Client: The target is Velvet domain-containing protein.

Target sequence: MPEHTVECTFIIEPPVKVQCGGSLYPPFLLQLSKTGDDSQSTYVANITLLNENGENVSDALLGPKSAQGAFRPDSEGSYLFAFPESQISTEGTFHLRADIYKMEQGLRLVTQVSSRDIDATGNTVPRAIPTPEEEEKMEIARQAGALK

Starting minibinder: SNPNYLASPRVRRLLGGSERAIKYFEALVRISEDPEIVEQKLIALARAIKAGDEKAVRRLQREILEVQNGSHEAEILLDLFILEMRKVVEAEQ

Co-folded model of the target and the binder:
């Protein structure tokens, strides 16, 4: 049994405010780290949209809800997950829960992580400008193949 | 269930030799209580994706989930299978 615990975080959080039907931008990024695995291992993330009552309202989440992790070379077993075309179709306050699985015979749940809250509104919301830190993380994700 | 299921050479060719698509296909069959039925529906699904028949894709997706009793695990694997098959089709164009 391995002694160390994997870690998963949103290294880019989803935006705090988004227009309904607008893409979540900057694209949120998940990083699973400290797995001890290499590029031969397969990790999968699934995202669920939750409302203020903790109810699963993923029917309001548009775009793919599952993604295979992109291995980060030279990273002690780190994997990146992105969902760059995600949209929320209804108004409200939500957050994302990411469930991370390792693929063996089937899917084995490894860890879960929740995002900050997202306020989805019918009003126009200007597209956020990524910070220099977010731009750097997005570039790392492109080089790993998690983003275009 | 058939925990040792392996895709045949014919199935592997249908999936364009994509190791990711094959992996998800095999996992879906292995977790099923009706592996033969799920295998046949997945073969039909792969053909529907290659043909661009989106109505058949949605119908088969629903049917496979019904055979799998709406399992969340099956839903995730099926979504990933469809995504990978779309990449296979794009690469063949």
């Amino acid at each position: 049994m391995p002694e160390h615990t994997v870690e998963c975080t949103f290294i880019i959080e989803p935006p705090v405010k988004v227009q309904c039907g607008g893409s979540l931008y900057p694209p949120f990024l998940l990083q699973l780290s400290k797995t001890g695995d290499d590029s031969q291992s397969t990790y999968v993330a699934n995202i669920t949209l939750l409302n203020e009552n903790g109810e699963n309202v993923s029917d309001a989440l548009l775009g793919p809800k599952s993604a295979q992790g992109a291995f980060r070379p030279d990273s002690e077993g780190s994997y990146l997950f992105a969902f760059p075309e995600s949209q929320i179709s209804t108004e409200g306050t939500f957050h994302l829960r990411a469930d991370i699985y390792k693929m063996e015979q089937g899917l084995r749940l490894v860890t879960q992580v929740s995002s900050r809250d997202i306020d989805a509104t019918g009003n126009t919301v200007p597209r956020a400008i990524p910070t220099p830190e977010e731009e750097e993380k997005m570039e790392i994700a492109r080089q790993a193949g998690a983003l275009k | 269930s058939n925990p040792n299921y392996l895709a045949s050479p014919r199935v592997r060719r249908l999936l364009g030799g994509s190791e990711r698509a094959i992996k998800y296909f095999e996992a879906l069959v292995r977790i099923s209580e009706d592996p033969e039925i799920v295998e046949q529906k997945l073969i039909a699904l792969a053909r529907a994706i290659k043909a661009g028949d989106e109505k058949a894709v949605r119908r088969l997706q629903r049917e496979i989930l019904e055979v799998q009793n709406g399992s969340h695990e099956a839903e995730i694997l099926l979504d990933l299978f469809i995504l990978e098959m779309r990449k296979v089709v794009e690469a063949e164009q």

Consultant: Every structure and change in binding discussed here is a computational prediction, not a measurement.

Client: What does I76→H + L77→Y do to the binder?

Consultant: Predicted binding is far weaker. In the starting design, our reference, I76 on helix 5 rests against target N46, Y101 and L107, and L77 also touches L107. The variant has no reliable docked structure, perhaps because rings fit this largely greasy patch poorly.

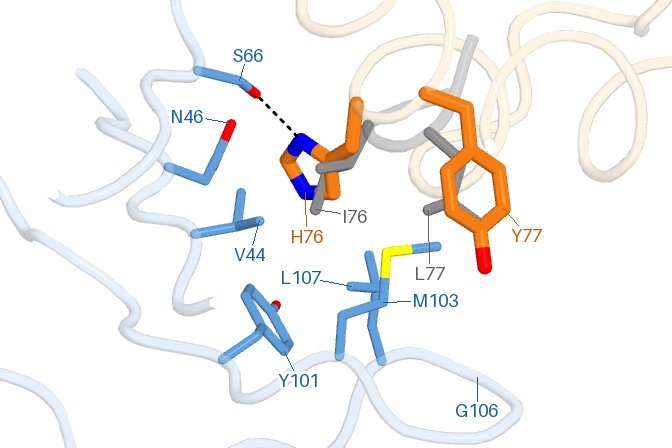
I76→H + L77→Y near target N46, Y101 and L107, with old side chains gray, new ones orange and target residues blue. These views use one predicted model apiece and draw its polar contacts as dashes; the text counts only contacts that most of the models share.

Client: And I76→T + L77→I?

Consultant: It ranks much lower. Binder I77 reaches target M103 as well as L107, but T76 keeps only L107, giving up N46 and Y101. Threonine is probably too small and polar to replace isoleucine there.

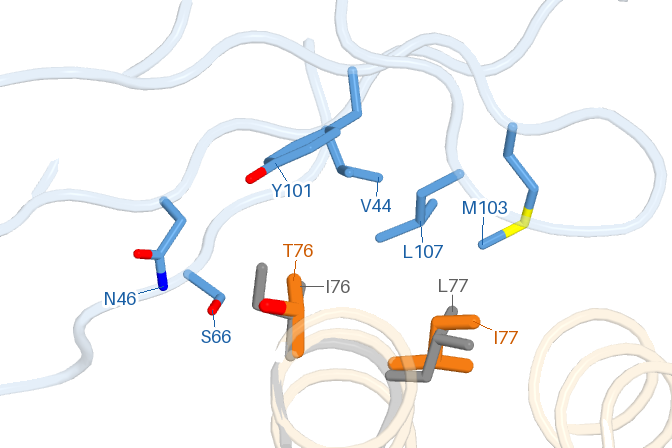
I76→T + L77→I with target N46, Y101, M103 and L107.

Client: How does Y24→Q + I76→E fare?

Consultant: It underperforms badly in silico, with no dependable binding arrangement. Y24, on binder helix 2, normally hydrogen-bonds to target Q68 and leans on M103. Losing that ring could hurt, as could placing a charge beside target L107.

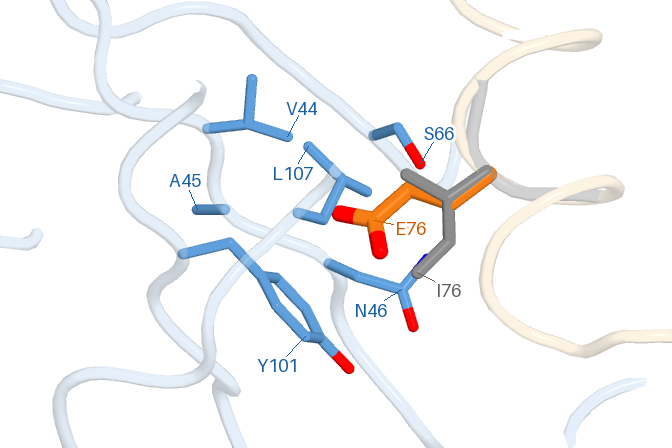
I76→E near target N46, Y101 and L107, with the variant laid onto the earlier design's pose.

Client: What about I31→T + L83→M?

Consultant: The predicted effect is about neutral, so the reference stays. Binder I31 only grazes target G106, and threonine makes no lasting contact. On helix 5, methionine sits against target P64 just as leucine does.

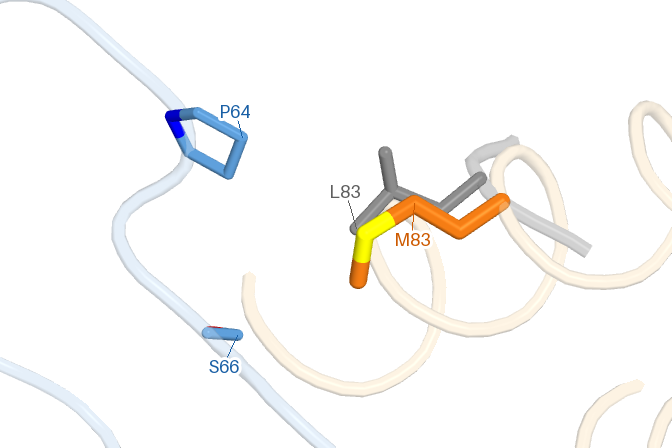
L83→M beside target P64 and S66.

Client: What happens with E73→Q + L77→Q?

Consultant: The variant is less likely to bind, by the model. Like glutamate, binder Q73 touches target L107 and hydrogen-bonds to its backbone, while Q77 keeps the leucine's contact with L107. These unchanged contacts don't explain the decline, though a polar amide may suit that surface less well.

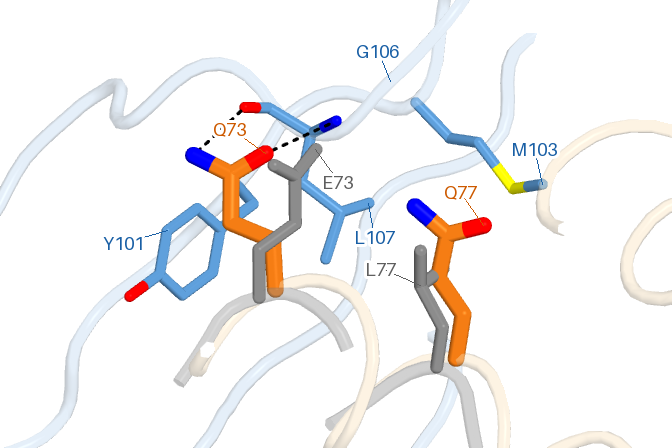
E73→Q + L77→Q near target M103, G106 and L107.

Client: And L80→F + L83→A?

Consultant: The predicted effect is strongly negative, and the binder's placement becomes uncertain. Its L80 lies against target strand residues V44, S66 and A67, where phenylalanine may be too bulky. Alanine at 83 could also be too short to reach target P64.

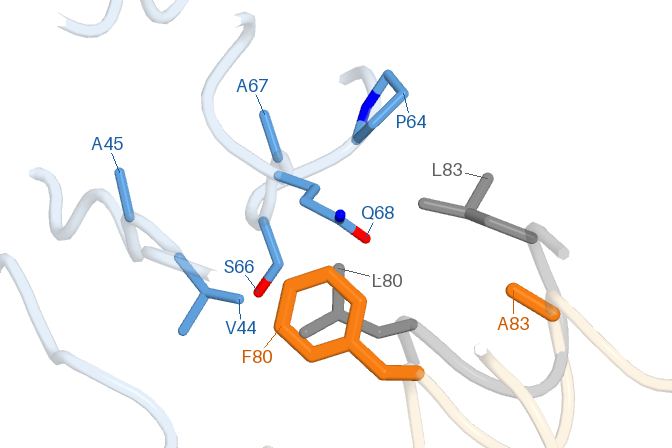
L80→F + L83→A near target V44, P64, S66 and A67.

Client: Where does K23→Q + L77→D land?

Consultant: It ranks far lower, without a trustworthy model of the complex. Binder K23 hydrogen-bonds to target T42 and lies along M103, contacts glutamine might not keep. Aspartate at 77 would put a charge against target L107, plausibly the larger cost.

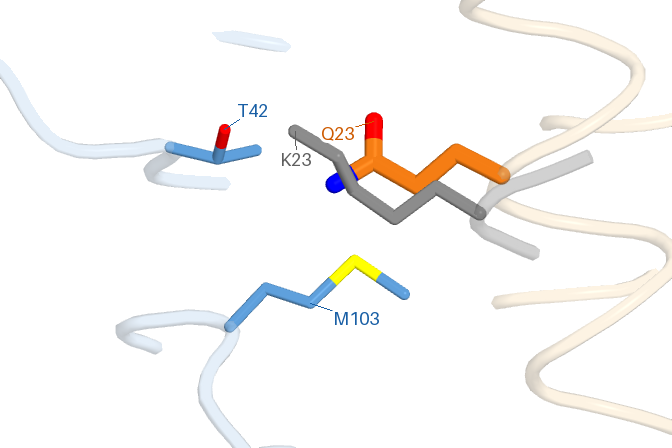
K23→Q beside target T42 and M103.

Client: What comes of D34→E + L80→A?

Consultant: Predicted binding is much weaker, and no convincing docking emerges. D34 sits in a binder loop without steady target contact, so suspicion falls on A80, which may leave a gap over target V44, S66 and A67.

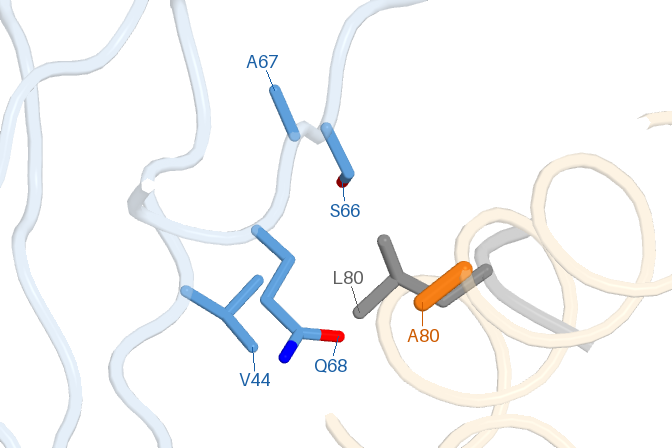
L80→A with target V44, S66, A67 and Q68.

Client: How about R20→S + L80→V?

Consultant: This variant outperforms the reference in silico and replaces it. On helix 2, serine hydrogen-bonds to target Q68, which arginine only rests against. V80 keeps target V44, S66 and A67 and adds Q68. Binder Y24 also gains packing against Q68, and L83 against A67. The smaller side chains may let the helices settle more snugly, but neither substitution can be credited alone.

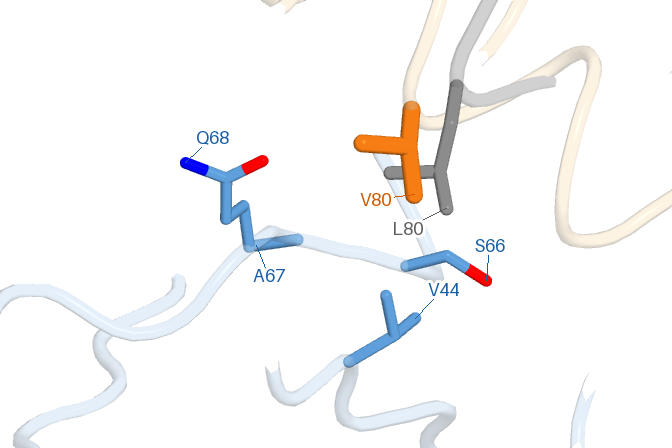
L80→V with target V44, S66, A67 and Q68.

Client: What does L77→Q + E90→R do?

Consultant: By the model, it is far less likely to bind. Binder Q77 still touches target M103 and L107, as leucine does in this reference. Near the end of helix 5, however, E90 forms a salt bridge with target K148, and arginine puts like charges together. Repulsion probably contributes, though Q77 also appears in an earlier variant that ranks lower.

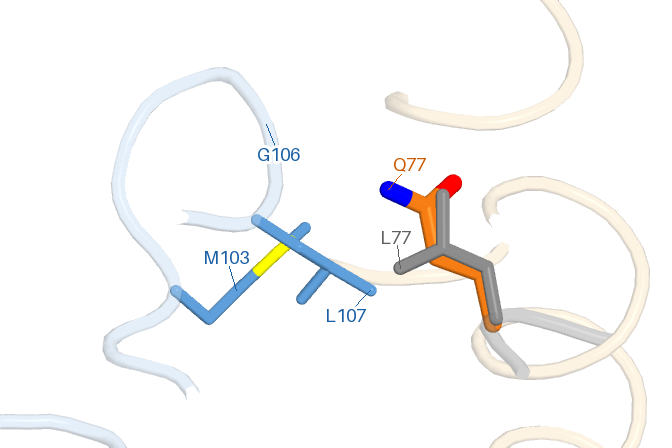
L77→Q near target M103, G106 and L107.

Client: And H72→Q + E84→Y?

Consultant: The predicted effect is negative. Histidine and glutamine at binder position 72 both just brush target N46 and Y101. Y84 presses on target Q68, which glutamate hardly reaches, and binder S20 loses its hydrogen bond to Q68. The ring may disturb that pairing.

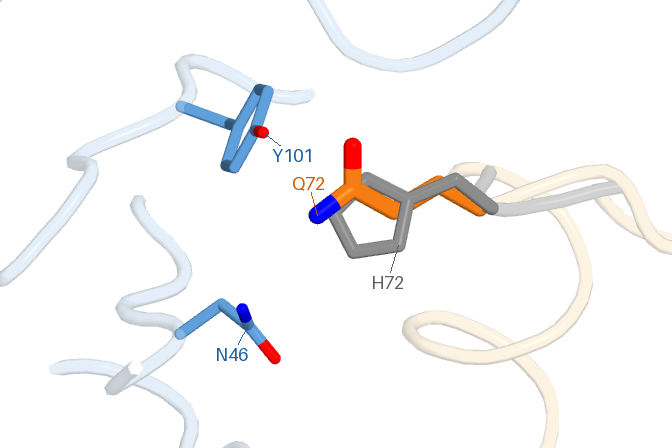
H72→Q beside target N46 and Y101.

Client: What about K23→Y + Y24→H?

Consultant: It underperforms in silico by a wide margin. Binder Y23 lies against target T42 and M103, trading lysine's hydrogen bond to T42 for one to the E104 backbone. H24 retains only M103, losing tyrosine's packing against V44 and Q68 and its hydrogen bond to Q68. Histidine's shorter reach is the likely problem.

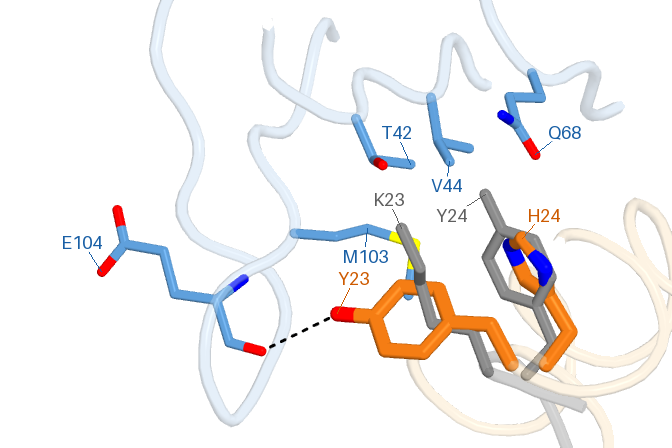
K23→Y + Y24→H with target T42, V44, Q68, M103 and E104.

Client: How does D79→E + E84→Q fare?

Consultant: Predicted binding is stronger, making this the new reference. On helix 5, D79 scarcely meets target K65 and S66. The longer glutamate lies against P64, K65 and S66, hydrogen-bonding to the K65 and S66 backbone and the S66 side chain. Binder Q84, like E84, only skims Q68. Elsewhere, binder Y24 gains target T42, while K23 loses packing with M103 and L83 with A67. The extra reach at 79 seems the main benefit, although it isn't tested alone.

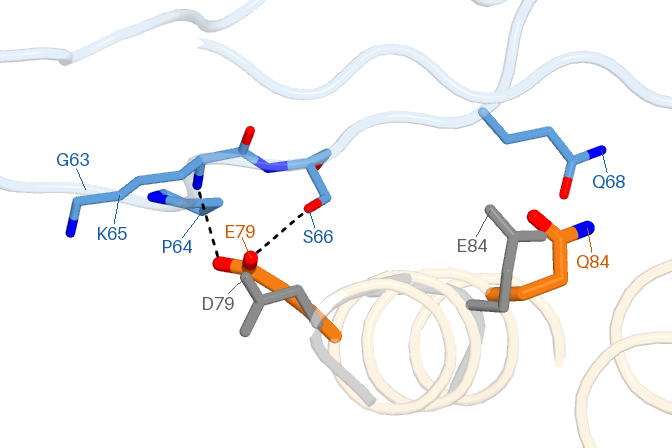
D79→E + E84→Q near target P64, K65, S66 and Q68.

Client: And R30→K + E79→K?

Consultant: The variant ranks much lower. Either residue at position 30, on helix 2, makes only marginal contact with target Q105. Binder K79 touches just S66 and loses glutamate's hydrogen bonds. Lysine cannot accept such bonds and brings positive charge near target K65, which probably explains the drop.

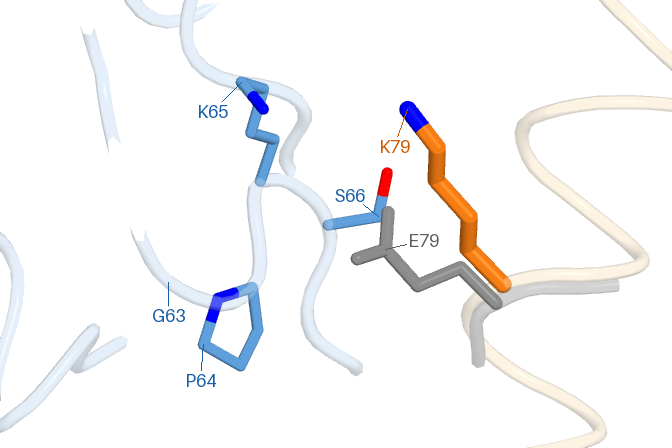
E79→K beside target P64, K65 and S66.

Client: What is the effect of Q61→E + L83→Q?

Consultant: It is more likely to bind, by the model, and becomes the reference. Position 61, on binder helix 4, has no steady target contact either way. Q83 exchanges leucine's packing against target P64 for a hydrogen bond to the S66 backbone. That bond is the likelier source of the gain, though an indirect effect of E61 is possible.

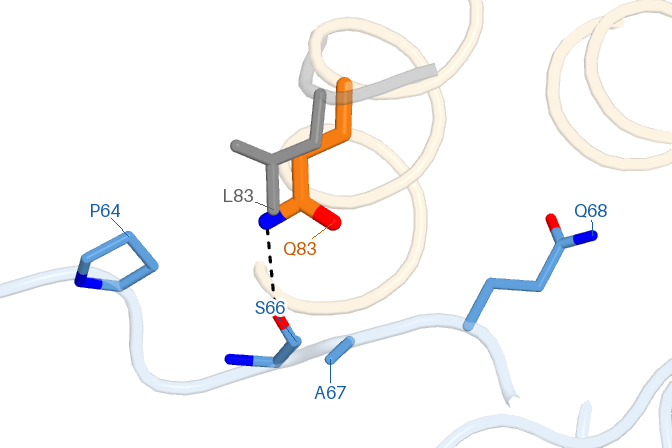
L83→Q near target P64, S66, A67 and Q68.

Client: Which design comes out best overall?

Consultant: That one, carrying R20→S + Q61→E + D79→E + L80→V + L83→Q + E84→Q. It ranks far higher than the start, and its predicted interface is confident.

Final sequence: SNPNYLASPRVRRLLGGSESAIKYFEALVRISEDPEIVEQKLIALARAIKAGDEKAVRRLEREILEVQNGSHEAEILLEVFIQQMRKVVEAEQ

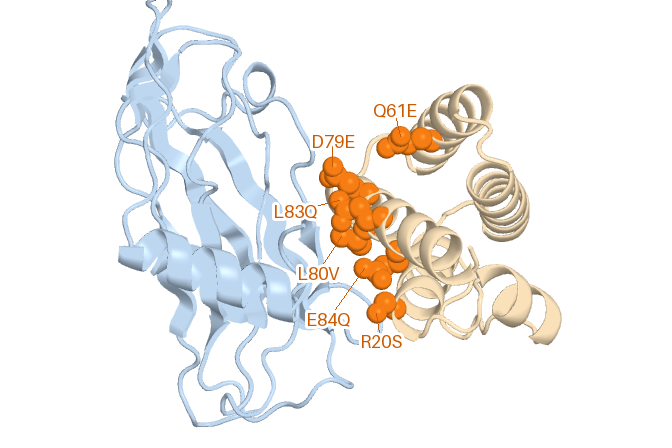
The final complex, with the target pale blue, the binder pale orange and side chains that differ from the start as orange spheres.

Client: So what does this target want from a binder?

Consultant: The predictions favor a hydrophobic center bordered by hydrogen bonds, presented by helices 2 and 5. Since substitutions come in pairs, individual preferences are inferences.

At the center, they favor binder I76 against target N46, Y101 and L107, L77 against M103 and L107, and a modest aliphatic residue such as V80 over S66 and A67. Binder Y24 adds a ring spanning target T42, V44, Q68 and M103, with a hydrogen bond to Q68.

Around that, they favor polar side chains of the right reach: binder E79 bonding to target K65 and S66, Q83 to the S66 backbone, and S20 to Q68. In the final model, binder Q84 also hydrogen-bonds to target Q68, H72 to N46, R30 to Q105, E73 to the L107 backbone and K23 to the Q40 backbone.

The predictions disfavor polar or charged residues at binder positions 76 and 77, alanine or phenylalanine at 80, replacing Y24 with glutamine or histidine, a bulky ring at 84, and positive charge at 79 or 90, near the target's lysines.